# Design review: a minibinder against UPF0102 protein HGMM_F04B01C07

The surface that the binder covered on the bacterial UPF0102 protein HGMM_F04B01C07 spanned several strands, short stretches of helix and the adjoining loops. Aliphatic and aromatic side chains lay there alongside lysines, arginines and exposed backbone. Every structure and outcome described here reflects how a computational model saw the interface, and none was measured in a laboratory.

Target sequence: MNRRQALGKWGEETARRYLLNRGYHILEQNVRTPYGEIDLIVQRVDDPIVVFVEVKTRASSSLGWPEESVTLRKASHLLASADHYAAEHGIESWQIDVISIIGTPGKGYRLRHFENALGG

Starting binder sequence: SKEIEELEETYERLKKRVENSKVNEAYAKDLLDTASQFIKDVKKIPDPELIEGVRDFLKDIKEFIDVLEKQ

Predicted complex (target, then binder):
């Protein structure tokens, strides 16, 4: 596993723990669709809204690592992936959230959760 | 440099689009703040690979804003 893959894996685990602590259930993770991969699919108990979560992880002094710091999954691919999964599973109400993590494993991190980041 | 000036111009155009639209702006603003910091960093230490990385990041922000405006 190269450093980029390790940072991404750490970010997804960090996001997963955050979501569990906030009362979400993890429905699936790392789901492949014809339009791309979905990082996390979650839902709060008794909430009809299914949440598709994109996890973006960046090291804290990371400009020297542009792939890690400046890579952003295309919004159109996120929408298409979520729409495809929702159609396949009969999901009528859903949104896309982004969890942004800035930090270094073992050295602390900052997490921001942007709810309905692709919604109008 | 000319390359850095282009980054600044792109950033300013995107910032104005977000300010002038009714989109859900929280994440878009966070992305733009991040881009602003990257531009400051490459102004101090111009590295062609880093400049190209920031250019690609701004293109991705633009695509994100384009999608938001269509919603």
């Amino acid at each position: 596993m190269n450093r980029r893959q390790a940072l991404g894996k750490w970010g997804e685990e960090t996001a997963r723990r955050y979501l569990l602590n906030r009362g979400y259930h993890i429905l699936e993770q790392n789901v492949r669709t014809p339009y791309g991969e979905i990082d996390l699919i979650v839902q709060r108990v008794d909430d009809p809204i299914v949440v598709f979560v994109e996890v973006k992880t960046r090291a804290s002094s990371s400009l020297g690592w542009p792939e890690e710091s400046v890579t952003l999954r295309k919004a159109s691919h996120l929408l298409a992936s979520a729409d495809h999964y929702a159609a396949e599973h009969g999901i009528e109400s859903w949104q896309i959230d982004v969890i942004s993590i800035i930090g270094t494993p073992g050295k602390g991190y900052r997490l921001r959760h942007f709810e309905n980041a692709l919604g109008g | 440099s000319k390359e850095i000036e282009e980054l600044e111009e792109t950033y300013e155009r995107l910032k104005k689009r977000v300010e002038n639209s009714k989109v859900n702006e929280a994440y878009a603003k966070d992305l733009l703040d991040t881009a602003s910091q990257f531009i400051k960093d490459v102004k101090k230490i111009p590295d062609p690979e880093l400049i190209e990385g920031v250019r690609d990041f701004l293109k991705d922000i633009k695509e994100f804003i384009d999608v938001l405006e269509k919603q």

The 71-residue binder met this surface mainly through its second and third helices. Helix 2 ran from the target's strand residues Val98, Arg112 and Phe114 toward its Leu63, while helix 3 lay along target Pro66, Val70, Lys74, Ala75 and Leu118. Each mutant was made from, and compared with, the best design so far, called the incumbent.

## 1. D60F

Binder Asp60, in helix 3, rested against target Leu72 and formed a salt bridge with target Lys74. Phenylalanine here was predicted to be severely damaging. The mutant could not be placed reliably on the target, so its contacts were unknown. Losing the charge pair, crowding the site with a ring, or both may have been responsible.

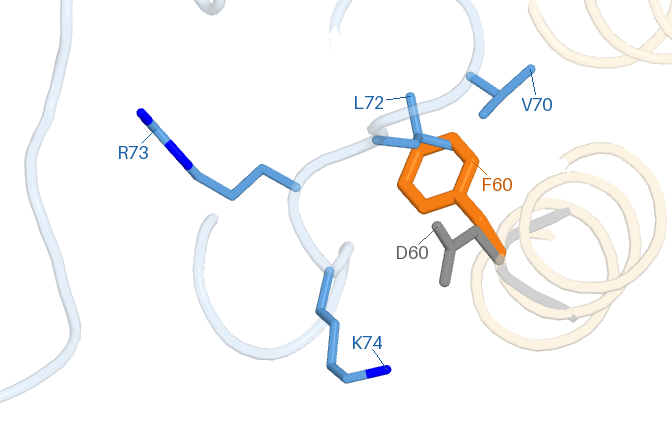
D60F laid onto the incumbent's pose, with the old side chain in gray, the new one in orange and target Val70, Leu72, Arg73 and Lys74 in blue. Here and below, any dashes link polar atoms that lie close in one sampled model; only those that persist from model to model count as bonds in the text.

## 2. D30F, T34K and D60E

In binder helix 2, Asp30 paired with target Arg112 and touched target Phe114, while Thr34 only grazed target Arg58. Binder Asp60 met target Leu72 and Lys74. The triple mutant ranked far worse. No dependable binding arrangement emerged. Removing an acid and adding a lysine near target arginines was a plausible cause, although the replacements could not be judged separately.

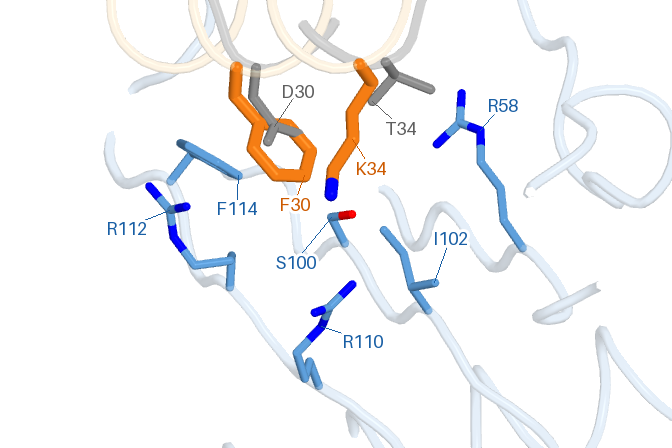
D30F and T34K, with target residues including Arg58, Arg112 and Phe114.

## 3. Y27F

Binder Tyr27, in helix 2, lay against target Val98, Phe114 and Ala117. Removing its hydroxyl was expected to reduce affinity. Phenylalanine kept the same partners, and binder Thr34 even gained packing and a hydrogen bond with target Arg58, so the contacts did not explain the decline.

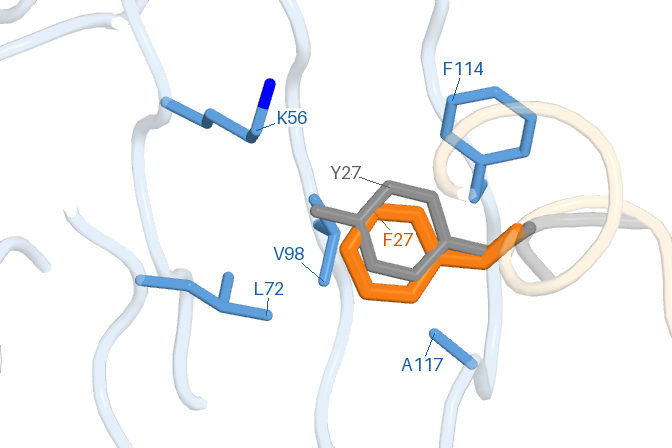
Y27F among target Lys56, Leu72, Val98, Phe114 and Ala117.

## 4. F38K, P46K and V67F

On the binder, Phe38 in helix 2 touched target Val70, the loop residue Pro46 had no lasting partner, and Val67 in helix 3 met target Ala75, Ser76 and Leu79. This combination ranked worse.

Binder Lys38 hydrogen-bonded to the backbone of target Gly64, binder Lys46 stayed unengaged, and binder Phe67 touched target Leu72, Ala75 and Leu79. The binder also moved, taking its Leu31 and Asp60 off target Leu72 and its Phe57 off target Val70. That lost packing probably mattered, but no single replacement could be blamed.

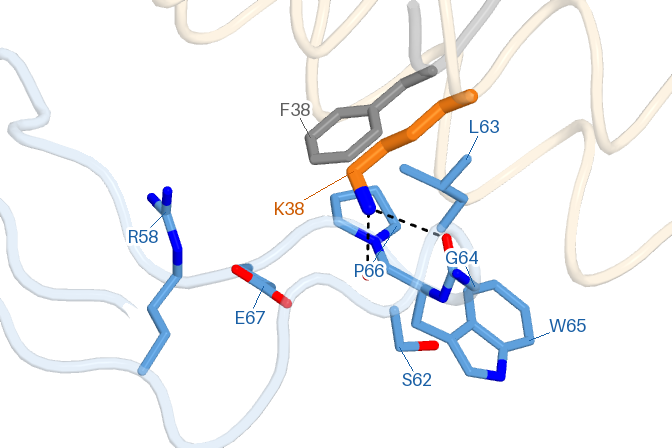
F38K beside target Arg58 and the target segment from Ser62 to Glu67.

## 5. V54I

Binder Val54, in helix 3, had no consistent contact with the target. The slightly larger isoleucine was predicted to be damaging. It reached target Trp65 with no apparent loss elsewhere, which left the result unexplained and showed that an added contact need not improve a design.

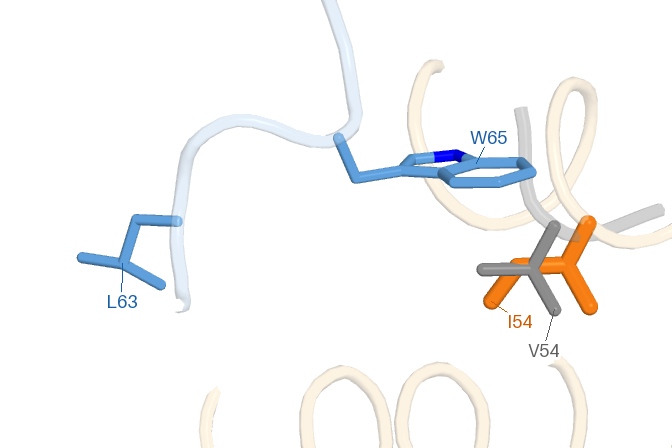
V54I near target Leu63 and Trp65.

## 6. V67Y

Binder Val67, which sat against target Ala75, Ser76 and Leu79, was now replaced alone. The mutant ranked worse than the incumbent. Tyrosine touched target Leu79 and hydrogen-bonded to the backbone of target Leu118, but binder Phe38 and Phe57 left target Val70, and binder Glu63 no longer lay against target Lys74. As in the mutant containing V67F, a large ring here may have unseated the helices.

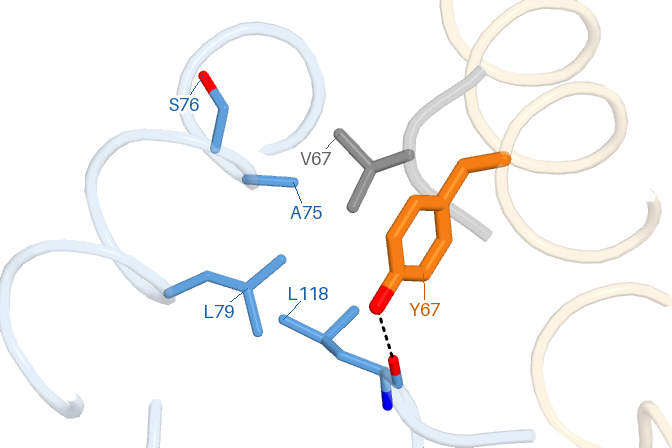
V67Y with target Ala75, Ser76, Leu79 and Leu118.

## 7. F64N

The ring of binder Phe64, in helix 3, contacted target Ala75 and Leu118. Asparagine was expected to reduce affinity sharply. The complex could no longer be modelled with confidence, presumably because a small polar amide could not cover this nonpolar patch.

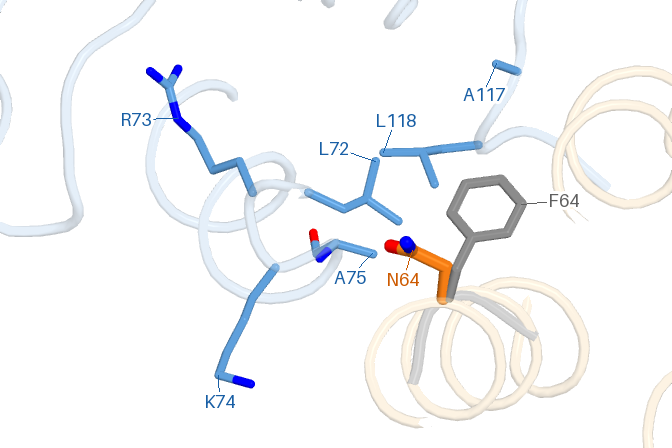
F64N superimposed on the incumbent's pose, with target residues including Leu72, Ala75 and Leu118.

## 8. T34E

Binder Thr34, in helix 2, made only glancing contact with target Arg58. Glutamate was predicted to be advantageous, and this mutant became the incumbent. The new side chain formed salt bridges with target Lys56 and Arg58, suggesting that its length and negative charge suited these basic strand residues. That apparently outweighed binder Val67 losing touch with target Ser76, and binder Glu49 approaching the similarly charged target Glu67.

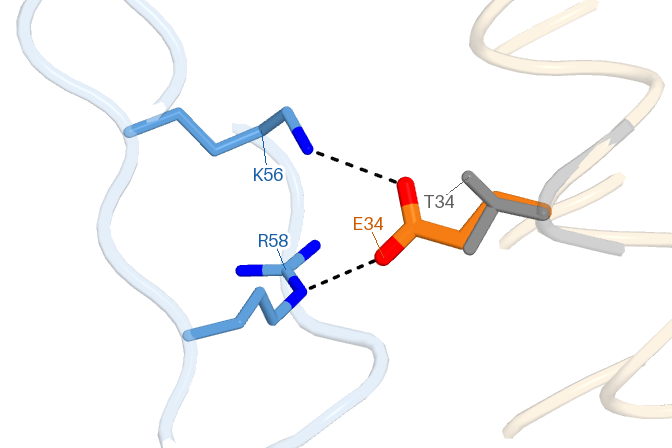
T34E next to target Lys56 and Arg58.

## 9. Y27V, D30E and L31V

In helix 2 of the new incumbent, Tyr27 touched target Lys56, Val98, Phe114 and Ala117, Asp30 engaged target Arg112 and Phe114, and Leu31 met target Lys56 and Leu72. Together, the replacements ranked far worse. They yielded no trustworthy placement of the binder. Shrinking two packing side chains to valine, which also favors helices poorly, was a possible cause, though D30E may have contributed.

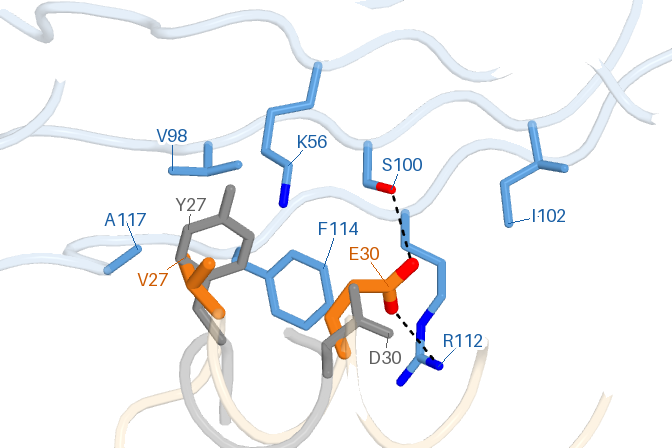
Y27V and D30E, with target residues including Lys56, Val98, Arg112 and Phe114.

## 10. L31E

Binder Leu31 lay against target Lys56 and Leu72. An acid in its place was predicted to be highly damaging. Glutamate formed a salt bridge with target Lys56 but gave up target Leu72, which binder Tyr27 and Phe64 now touched. Binder Tyr27 lost target Ala117, and binder Phe38 and Phe57 lost target Val70. The charge pair seemed a poor exchange for the disturbed nonpolar packing.

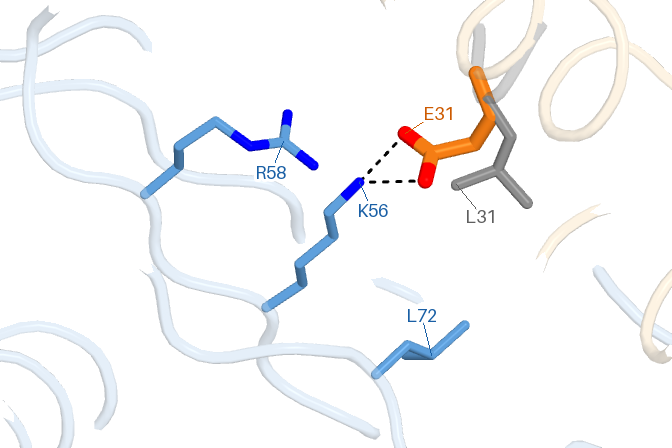
L31E with target Lys56, Arg58 and Leu72.

## 11. E34S

Binder Glu34 formed salt bridges with target Lys56 and Arg58. With serine there, the design ranked far worse. The short neutral side chain merely brushed target Arg58, much as threonine had, supporting the inference that the benefit of T34E came from charge pairing.

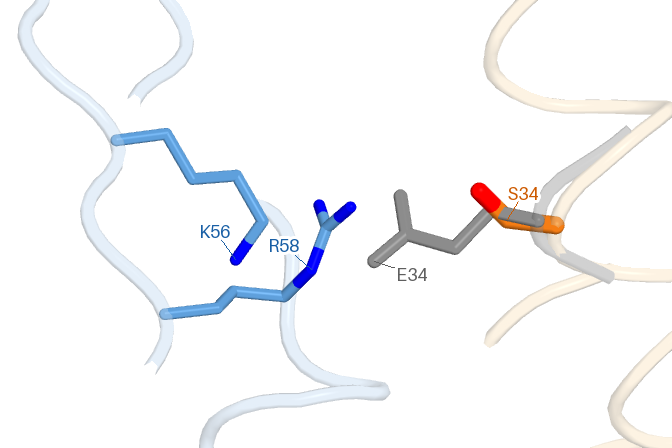
E34S beside target Lys56 and Arg58.

## 12. Y27R

Binder Tyr27 covered target Lys56, Val98, Phe114 and Ala117. Its replacement by arginine was expected to reduce affinity greatly. Where the binder would sit became uncertain. Arginine probably fitted the nonpolar surface less well than a ring, and it would have brought positive charge near target Lys56.

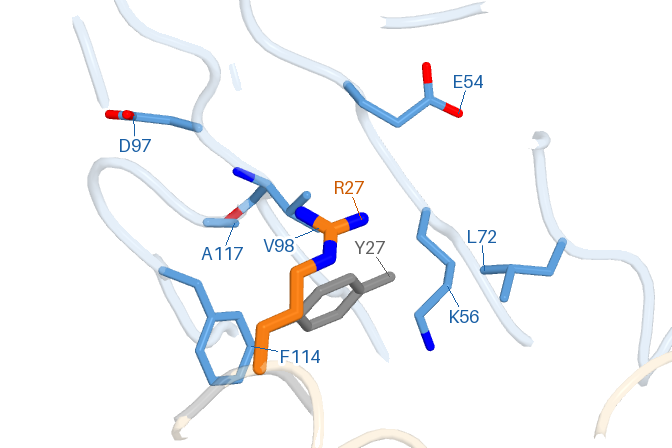
Y27R overlaid on the incumbent's pose, with target residues including Lys56, Val98, Phe114 and Ala117.

## 13. A26R, D41E and L50K

In binder helix 2, Ala26 touched target Phe114, while Asp41 contacted target Leu63 and Trp65 and hydrogen-bonded to the latter. Binder Leu50, in helix 3, met target Gly64 and Trp65. The set was expected to enhance affinity, and all three replacements joined T34E in the incumbent.

Binder Arg26 still touched target Phe114 and binder Lys50 still touched target Trp65, whereas binder Glu41 had no regular partner and binder Val67 lost target Leu79. Long cationic side chains can lie favorably against aromatic rings, which may have helped. The contacts offered no clear explanation, however, and none of these replacements was tested alone.

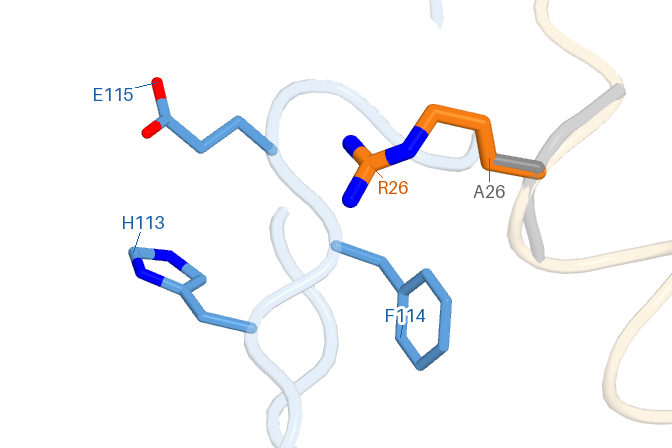
A26R alongside target His113, Phe114 and Glu115.

## 14. N24Y

Binder Asn24, in the loop before helix 2, hydrogen-bonded to the backbone of target Glu115 and Asn116. The tyrosine mutant ranked worse. Its ring found no stable contact, so the likely cost was the loss of hydrogen bonds that a compact amide was well placed to make.

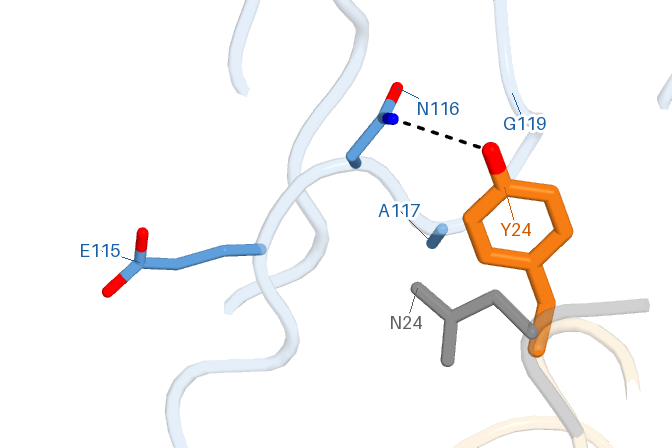
N24Y near target Glu115, Asn116, Ala117 and Gly119.

## 15. L68A

Binder Leu68, near the end of helix 3, rested on target Leu118. Alanine was predicted to be tolerated, ranking about the same, and the incumbent kept leucine. The smaller residue scarcely reached target Leu118, but binder Gln71 settled against target Leu79 and Leu118, perhaps compensating.

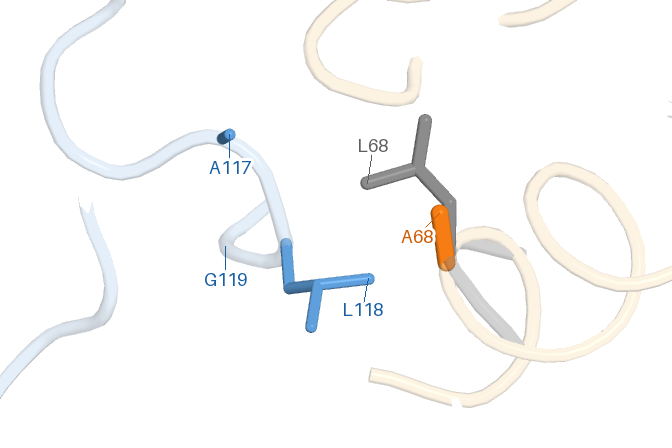
L68A with target Ala117, Leu118 and Gly119.

## 16. F38R

In this incumbent, binder Phe38 contacted target Trp65 and Val70. Arginine was expected to reduce affinity. It retained the contact with target Val70, lost that with target Trp65 and came close to target Arg58. Poorer packing and charge repulsion were plausible causes, consistent with the earlier mutant containing F38K.

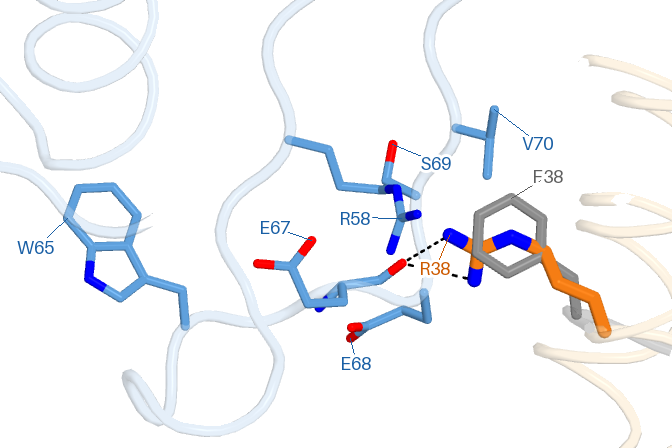
F38R among target residues including Arg58, Trp65 and Val70.

## 17. V67E

Binder Val67 by now touched only target Ala75. Glutamate was predicted to be strongly damaging. Although it reached target Ala75 and Leu79, binder Glu63 lost its packing and backbone hydrogen bond with target Ala75, and binder Glu34 lost packing against target Arg58. A charge on this nonpolar patch, one turn from binder Glu63, may have displaced that neighboring acid.

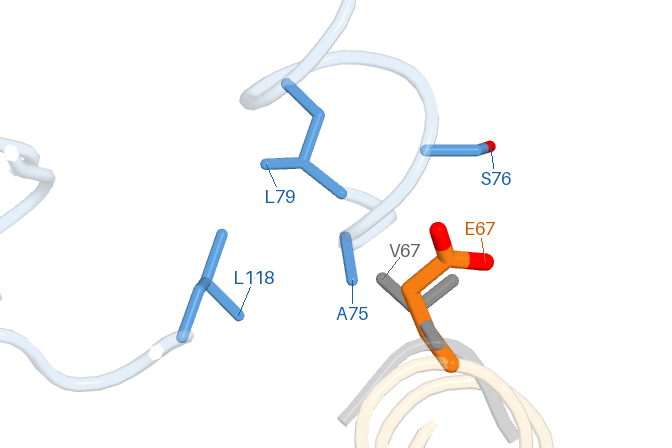
V67E beside target Ala75, Ser76, Leu79 and Leu118.

## 18. E49K

Binder Glu49, in helix 3, had earlier approached target Glu67 but had no persistent contact in the incumbent. Reversing its charge left the ranking essentially unchanged, and the replacement was not carried forward. Lysine also found no partner, although binder Val67 regained target Leu79. Charge at this position appeared to matter little.

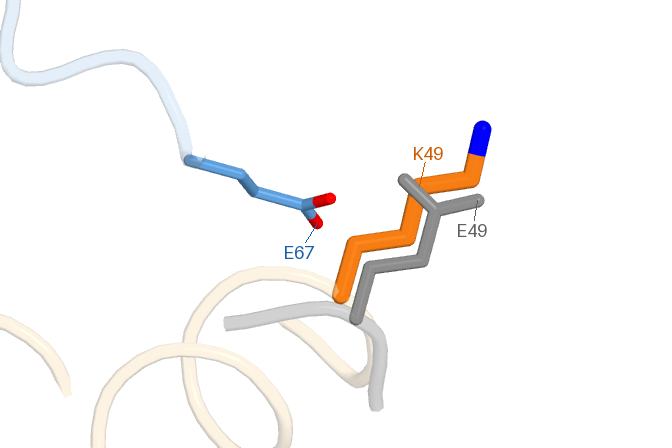
E49K with target Glu67.

## The best design and what the predictions favored

The best design was mutant 13, which carried A26R, T34E, D41E and L50K. It ranked far better than the starting binder, and its interface was predicted with confidence.

Final binder sequence: SKEIEELEETYERLKKRVENSKVNERYAKDLLDEASQFIKEVKKIPDPEKIEGVRDFLKDIKEFIDVLEKQ

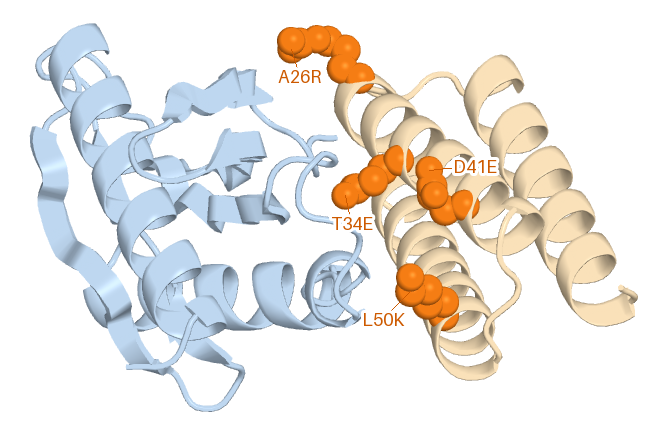
The whole final complex, with the target in pale blue, the binder in pale orange and the side chains that differ from the start as orange spheres.

The predictions favored a nonpolar center. Binder Tyr27 covered target Val98, Phe114 and Ala117, and even phenylalanine was a poorer choice there. Binder Leu31 met target Leu72, binder Phe38 met target Trp65 and Val70, and binder Phe64 met target Ala75 and Leu118. Binder Phe57, which was never varied, also lay in this region. At binder positions 54 and 67, valine ranked above each larger residue tried.

Around that center, the predictions favored acids facing the target's basic residues: binder Glu34 with target Lys56 and Arg58, binder Asp60 with target Lys74, and binder Asp30 with target Arg112. The evidence was clearest for binder Glu34 and weakest for binder Asp30, which changed only in combinations. Binder Asn24 and the untested binder Glu63 supplied hydrogen bonds to the target backbone. The binder's Arg26, Glu41 and Lys50 were supported only as a set, while its positions 49 and 68 each tolerated the replacement tried.

The changes to avoid on the binder, according to these predictions, were charged or small polar residues in the nonpolar center, bulky rings at positions 24, 60 and 67, an acid at position 67, and removal of the acid at position 34. A new salt bridge was favored where it left the central packing in place, as with T34E, and disfavored where it came at the expense of that packing, as with L31E.